A nanobody against a Cryobacterium thioredoxin family protein

The target was a thioredoxin family protein from Cryobacterium: MTTIELLYIAGCPNSVQALIRLQRAVDNTMHSNTVITSTLIDSAETAGQVLFAGSPTILVDGVDLFPSDGRTSDLACRIYVTPNGMAGAPTQEQIEAALAAHG

The starting binder was this nanobody, numbered sequentially along its chain: QVQLQESGGGLVQPGGSLRLSCAASGFTFSNHDMYWVRQAPEKGLEWVSTITSRTGTTYYKDSVKGRFTVSRDNAKNTLYLQMNSLKPEDAAQYYCAKIGSGIGSSLADLLSRGQGTQVTVSS

Predicted complex (target, then binder):
């Protein structure tokens, strides 16, 4: 069973879009033995206790699907580099490629 | 139990306007970012708009910016979407949503949303 976590904060607008893209990407790339959860990070203390790199962060079995230059305890919105420029969430294609490379 | 009930959809001509409402209960509405999402027939669910819980900051999908306005009334536990200059591509079932605490592999498990309200745009 593969466990995927979407870590998010209030105030960042991209969490639902990321969740939708993530669910589609899982449907397209992974077997039925995958579980998705979402976790609200509501404090800097909680952010420091998990592998959080800004909102949204996608963890697959506890490992950031998009390796980044830093974990953060800041309640901040994450920036992704996409083929279409800088964005607040990865594209569905990027998530699919990362999931396929994961396993 | 979280309940969301959308209303205000209908049939309009291109360029027309509709105002959607969402009545919320079963959770502390003022503590949650709220979302509008939509789904056209045989298509996947699409994010439309976000309004944050504390500051009321609004965000929009690029194709609806300048035409749609999301708002909330925390005292009435109600979310709104004013849709102006409607286009055929806006036709869809519209849902208000919050991120749920469920576990699963489908959006039904991961988002709390209502039954939706239909927006139809026809010439």
């Amino acid at each position: 069973m593969t466990t995927i976590e979407l870590l998010y904060i209030a105030g960042c607008p991209n969490s639902v879009q990321a969740l939708i893209r993530l669910q589609r990407a899982v449907d397209n790339t992974m077997h039925s033995n995958t579980v998705i959860t979402s976790t609200l990070i509501d404090s800097a203390e909680t952010a420091g206790q998990v592998l959080f790199a800004g909102s949204p962060t996608i963890l697959v079995d506890g490992v950031d699907l998009f390796p980044s230059d830093g974990r953060t305890s800041d309640l901040a919105c994450r920036i992704y580099v996409t083929p279409n420029g800088m964005a607040g969430a990865p594209t569905q294609e990027q998530i699919e490629a990362a999931l396929a490379a994961h396993g | 139990q979280v309940q969301l009930q959308e209303s205000g959809g209908g049939l309009v001509q291109p360029g027309g306007s509709l105002r959607l409402s969402c009545a919320a209960s079963g959770f502390t509405f003022s503590n949650h970012d709220m979302y509008w999402v939509r789904q056209a027939p045989e298509k996947g669910l699409e994010w439309v708009s976000t309004i944050t819980s504390r500051t009321g900051t609004t965000y929009y999908k690029d194709s609806v910016k300048g035409r749609f306005t999301v708002s909330r009334d925390n005292a009435k536990n109600t979310l709104y979407l004013q849709m102006n200059s409607l286009k055929p591509e806006d036709a869809a079932q519209y849902y208000c949503a919050k991120i749920g605490s469920g576990i699963g592999s489908s959006l039904a498990d991961l988002l709390s949303r209502g039954q939706g309200t239909q927006v139809t745009v026809s010439s």

The structures and binding effects described here are predictions and may be mistaken.

The first candidate combined Y35F in the binder's CDR1 loop with I103A and L107I in CDR3, and predicted affinity rose. F35 lay against target V16 without needing the tyrosine hydroxyl. The smaller A103 kept target T37 but released V35, while I107 stayed on the target's helical L19 and I20 and left Q23 to binder L110. No single edit could be credited, and all three passed into the current lead.

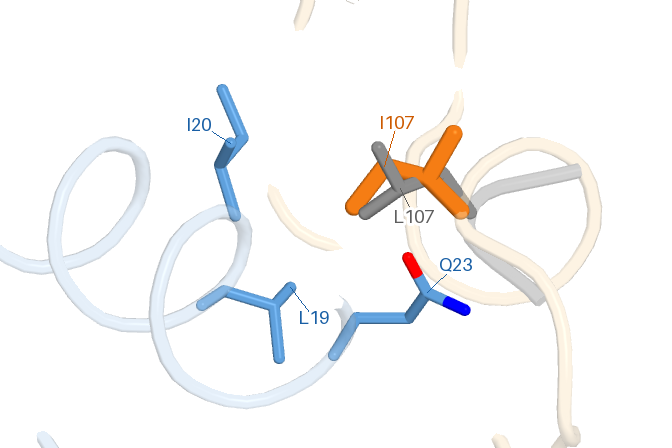
L107I beside target L19, I20 and Q23, with the old side chain gray, the new one orange and target residues blue. In every panel, a dashed line is a polar contact in that particular model; the text counts only contacts that most of the models share.

S105R, in CDR3, left predicted affinity about level. Arginine kept the serine's contacts with target Q23 and N33, adding a hydrogen bond to the backbone of target S32 and packing against V35. Ordering so flexible a side chain may have cost what those contacts earned, and the edit was not kept.

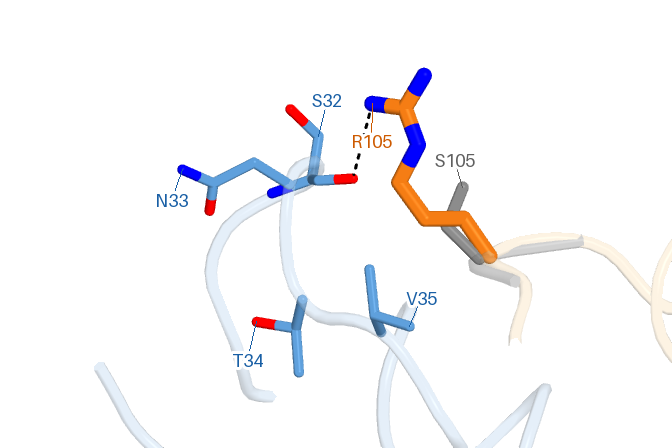
S105R with target S32 through V35.

With D33N in CDR1, T52I in CDR2 and G104S in CDR3, the next candidate ranked higher and became the current lead. The now neutral binder residue 33 hydrogen-bonded to the backbone of target A10 instead of G11. I52 traded target G11 for P13, whose nonpolar ring plausibly suited isoleucine. S104 preserved the backbone pairing with target I36, and binder S101 gained a bond to the backbone of target L40. Any of these changes might have contributed.

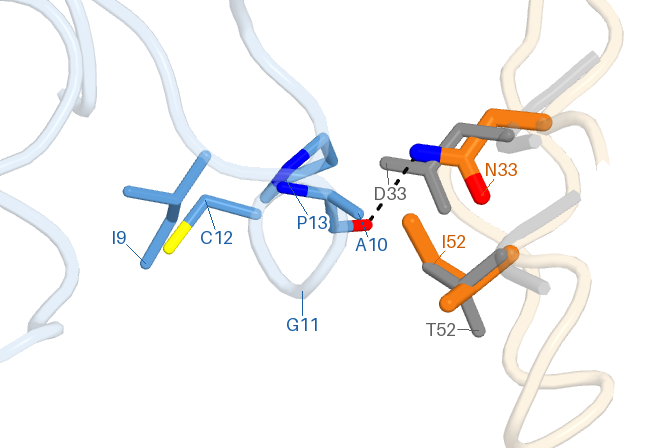
D33N and T52I with target I9 through P13.

T50Y in CDR2, with S104F and S105H in CDR3, brought a large predicted loss. The complex could not be modelled reliably, so the new contacts were unknown. T50 had both rested on target P13 and hydrogen-bonded to its backbone. A tyrosine may not have fitted there, though the other two edits also added bulk.

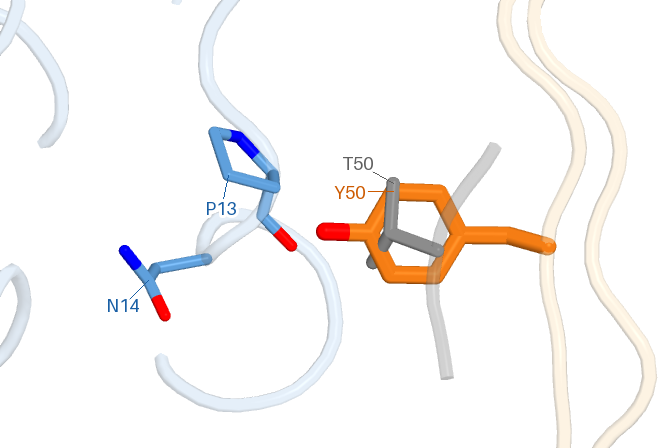
T50Y near target P13 and N14.

Next came I52V, S101H and A103Y, and predicted affinity fell steeply. In the current lead these positions had met target P13, L40 and T37, respectively, but the candidate had no dependable placement. Two new rings in CDR3 might have crowded the target strand.

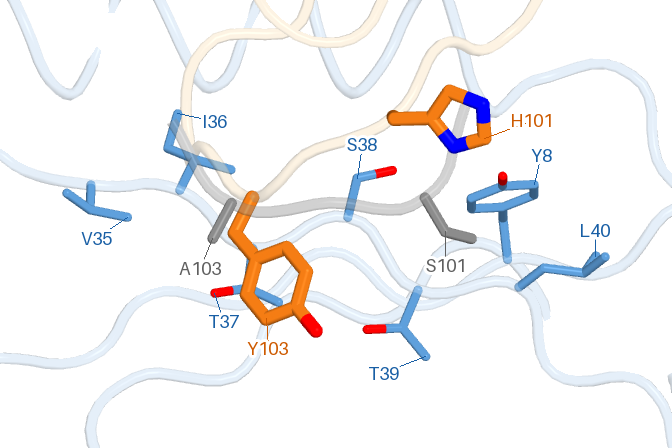
A103Y and S101H, laid onto the earlier design's pose, with target Y8 and V35 through L40.

A candidate carrying Y59L in CDR2 and I99F and G100M in CDR3 ranked far lower. L59 still touched target P13, and M100 kept its backbone bond to target S38. F99 retained the isoleucine's partners, target Y8, S15, V16 and L19, and also reached L6 and S38. The contacts did not explain the loss, although a ring can touch more neighbours while fitting less comfortably.

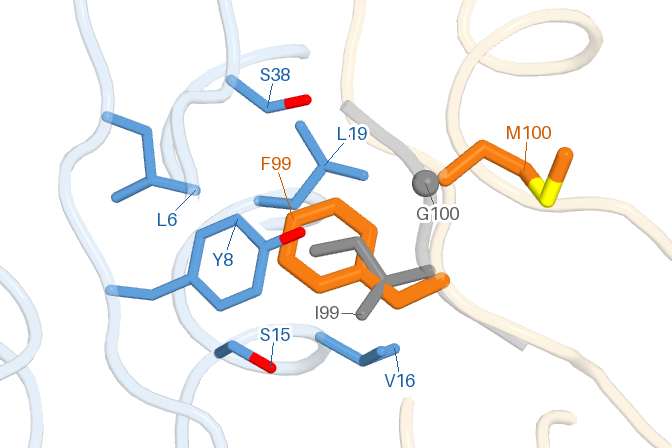
I99F and G100M among target L6, Y8, S15, V16, L19 and S38.

The CDR3 edits I99L, I107V and L110F lowered predicted affinity sharply. L99 lost target S15, and the shorter V107 lost target I20. F110 added target S38 to L19 and I36, while binder G100 lost its bond to that serine. All three side chains remained hydrophobic, which suggested that shape mattered on this surface too.

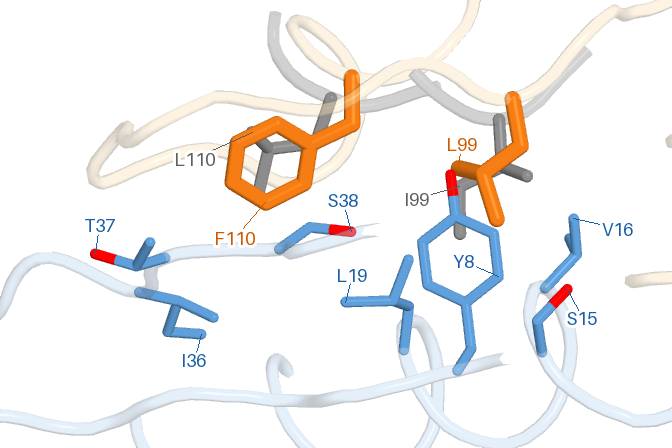
I99L and L110F with target Y8, S15, V16, L19 and I36 through S38.

G100L, alone in CDR3, produced a predicted gain and joined the current lead. The backbone bond to target S38 persisted, and no new contact accounted for the result. Leucine allows fewer backbone conformations than glycine, so it may have steadied the loop. Methionine could have done likewise earlier, with any benefit masked by its companion edits.

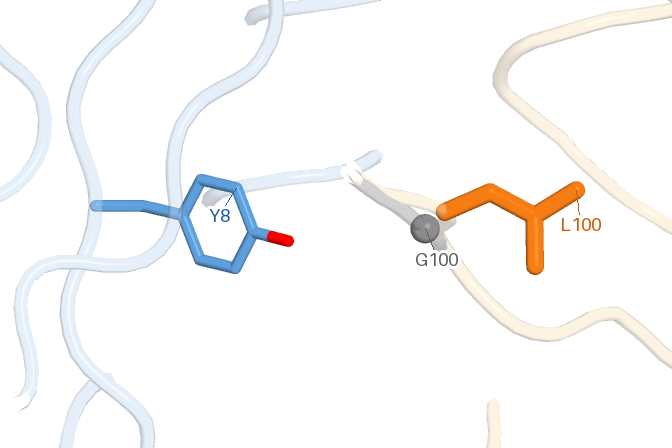
G100L near target Y8.

Restoring glycine with S104G made no appreciable difference to the ranking, so S104 stayed. Both residues paired with target I36 through the backbone, a bond that needs no side chain. This hinted that the earlier predicted gain owed more to D33N, T52I or both than to G104S.

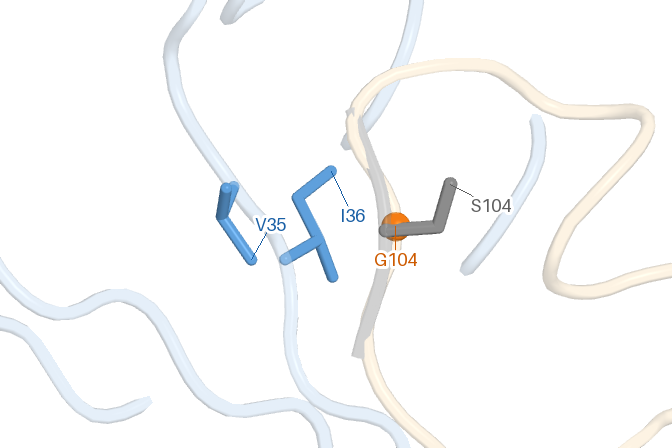
S104G beside target V35 and I36.

After N33D, Y59T and S101R, one in each binder CDR, predicted affinity held steady, and the current lead stood. D33 bonded to the backbone of target G11 instead of A10, and T59 still met target P13. R101 leaned on target L40 in place of the serine's hydrogen bond. Either each edit was tolerated or their effects cancelled.

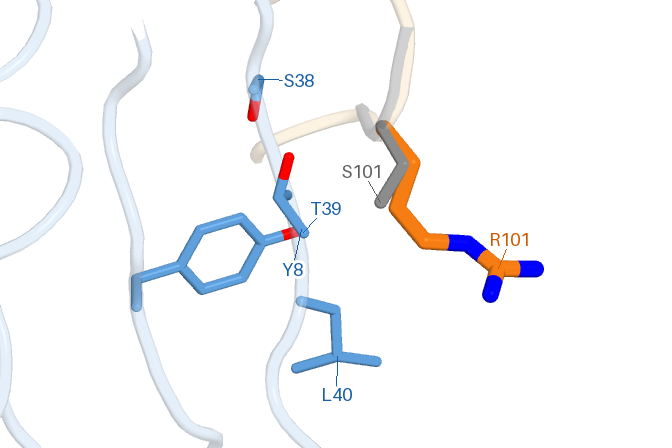
S101R with target Y8, S38, T39 and L40.

Combining R54K in CDR2 with S104R and I107V gave a large predicted loss. Neither residue at binder position 54 engaged the target consistently, and R104 kept the pairing with target I36. V107, however, gave up target I20 and a backbone bond to Q23, and binder I99, A103 and S105 each lost a contact. Valine had now missed I20 twice, making it a plausible but unisolated cause.

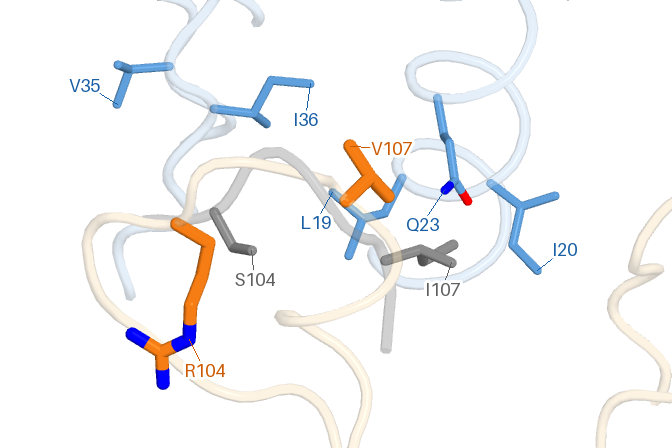
I107V and S104R with target L19, I20, Q23, V35 and I36.

Three consecutive CDR3 edits, S101F, G102Q and A103Q, sent the candidate far down the ranking. The small original residues had followed the target strand, bonding to the backbones of L40 and S38 and touching T37. No trustworthy arrangement emerged for the replacements, perhaps because larger residues could not lie so close.

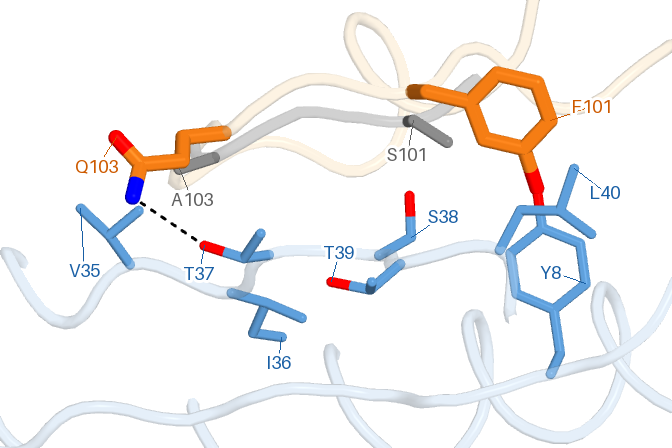
S101F and A103Q along target Y8 and V35 through L40.

With G102N by itself, predicted affinity dropped steeply. The backbone pairing with target S38 survived, but binder W47 lost target V16 and binder S105 lost target N33. These distant changes suggested that glycine's small size or conformational freedom helped seat the whole binder.

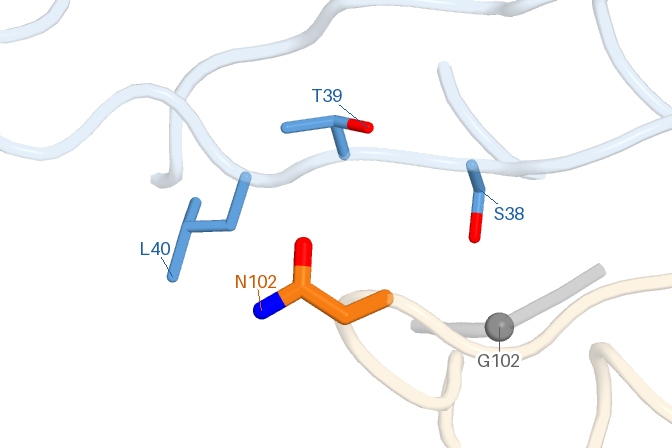
G102N beside target S38, T39 and L40.

The CDR3 edit S106G ranked lower. Serine and glycine alike only grazed target Q23, and binder L110 gained a contact with target S38, so the contacts offered no explanation. Glycine may have loosened the loop, making it costlier to order on binding.

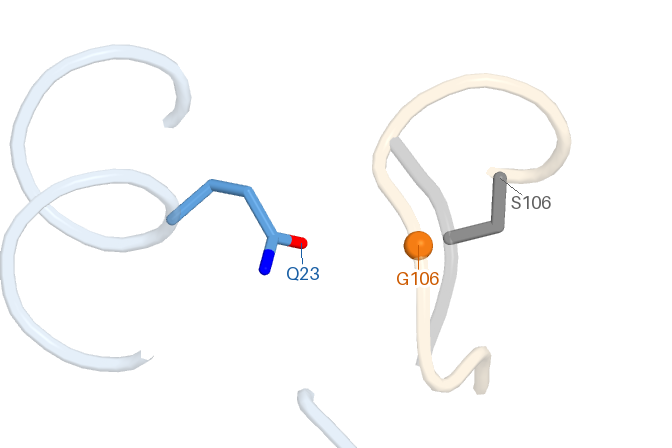
S106G near target Q23.

The binder edits N33V, S104Y and I107K led to a heavy predicted loss, with no reliable model of the complex. Valine lacked the amide that had bonded to the backbone of target A10, and tyrosine added bulk beside target I36. Lysine put a charge where isoleucine had covered the nonpolar target L19 and I20. Each was a possible cause.

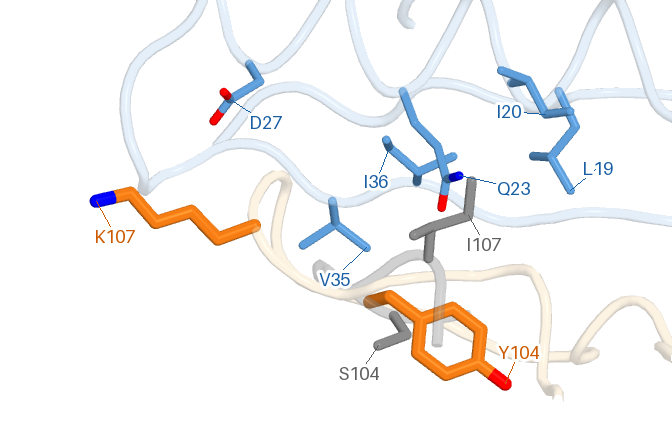
S104Y and I107K with target L19, I20, Q23, D27, V35 and I36.

When F29L and F35Y in CDR1 accompanied I107H, the candidate ranked far lower. Binder position 29 made no lasting contact either way, and Y35 remained on target V16. H107 left target L19, I20 and Q23 to hydrogen-bond with D27. The binder shifted, and its N33 and T50 lost their bonds to target A10 and P13. The new polar contacts apparently did not make up for the old seating.

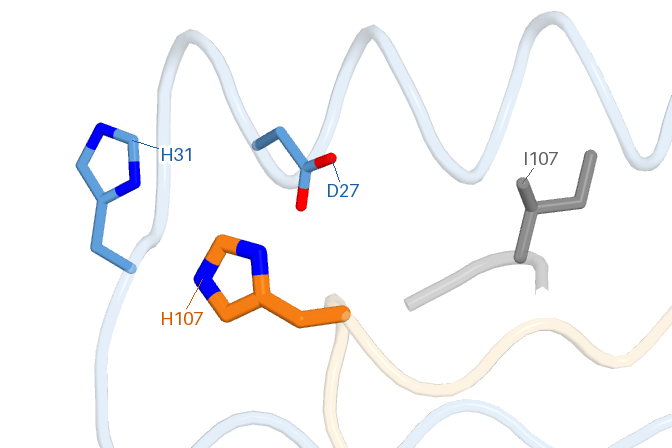
I107H with target D27 and H31, the old binder laid onto the new pose.

I52L, A103V and S105N together lowered predicted affinity. L52 stayed on target P13, V103 added target V35 to T37, and N105 moved from target N33 to V35. These modest rearrangements pointed to no clear cause.

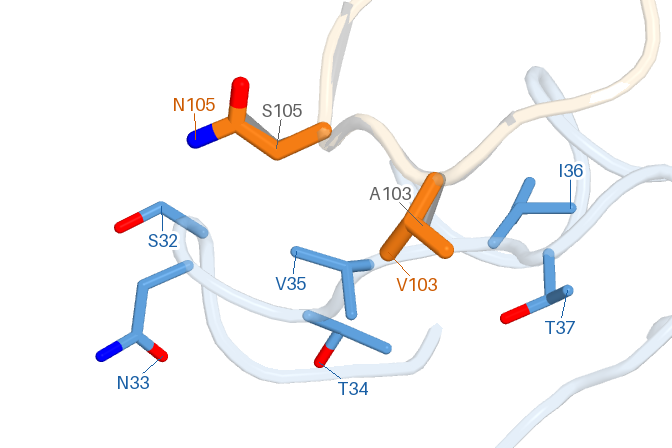
S105N and A103V with target S32 through T37.

For Y59F, I99F and G102A, the result was a predicted loss. F59 kept target P13, F99 again spread to target L6 and S38, and A102 added a second bond to S38. As before, extra contacts did not bring a higher rank. Crowding by F99 or the removal of glycine might have been responsible.

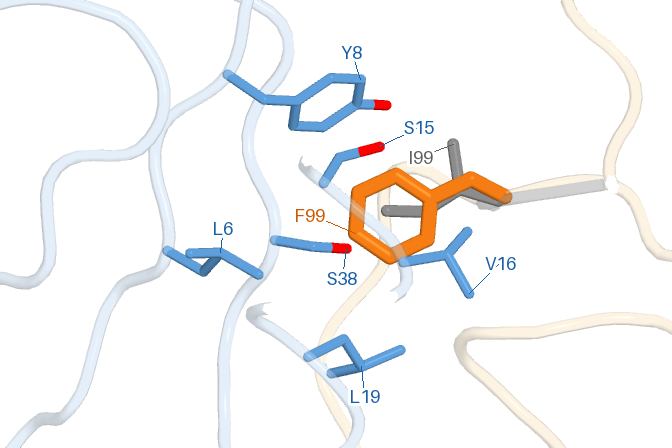
I99F among target L6, Y8, S15, V16, L19 and S38.

S104R, S105D and S106F drove predicted affinity far down. The three serines had paired with target I36, touched target N33 and brushed target Q23, respectively. The candidate could not be placed with any certainty, and two charges beside a large ring may have reshaped this stretch of CDR3.

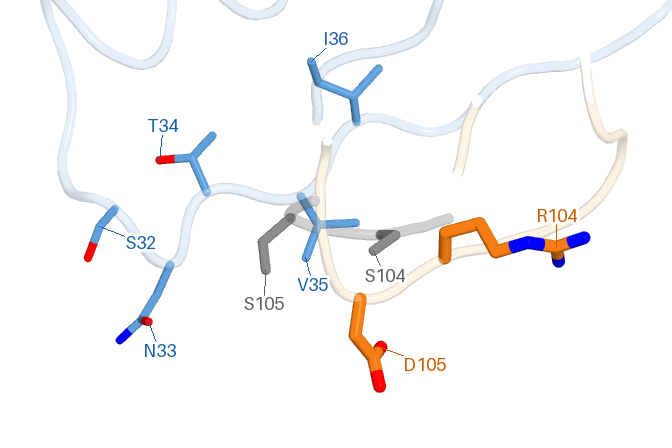
S105D and S104R, laid onto the earlier design's pose, with target S32 through I36.

The best design overall was the G100L candidate, which carried D33N, Y35F, T52I, G100L, I103A, G104S and L107I. It ranked far higher than the start, and its interface was modelled with confidence.

Its sequence was: QVQLQESGGGLVQPGGSLRLSCAASGFTFSNHNMFWVRQAPEKGLEWVSTIISRTGTTYYKDSVKGRFTVSRDNAKNTLYLQMNSLKPEDAAQYYCAKILSGASSSIADLLSRGQGTQVTVSS

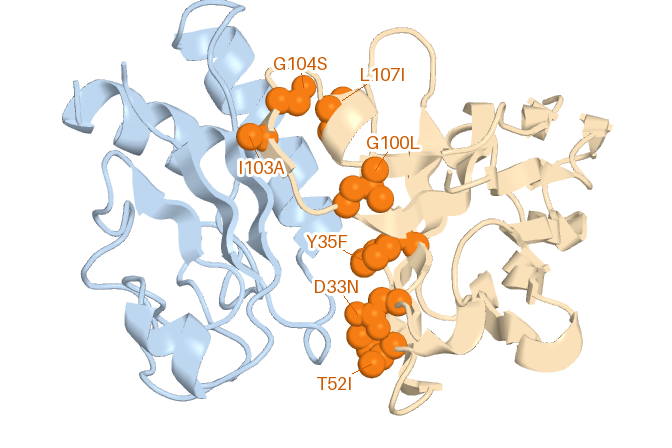
The final complex, with the target pale blue, the binder pale orange and side chains that differ from the start as orange spheres.

The predictions favored a binder that covered the target helix with well-fitted hydrophobic side chains. Binder F35, I99, I107, L110 and L111, with framework L45 and W47, gathered around target V16, L19 and I20. Isoleucine looked best at binder positions 99 and 107. Every candidate that replaced either ranked lower, whether with another aliphatic residue, a ring or a charge, though always alongside other edits.

Along the target strand from I36 to L40, the predictions favored CDR3 backbone hydrogen bonds and mostly small side chains. Single edits supported leucine over glycine at binder position 100, glycine over asparagine at 102 and serine over glycine at 106, while 104 accepted serine or glycine. At the target loop from A10 to P13, the preferred design offered hydrogen bonds from binder N33 and T50 and packing from I52 and Y59. The changes to avoid, by these predictions, were several bulky residues at once across positions 101 to 106, replacement of G102, and a shorter or polar side chain at 107.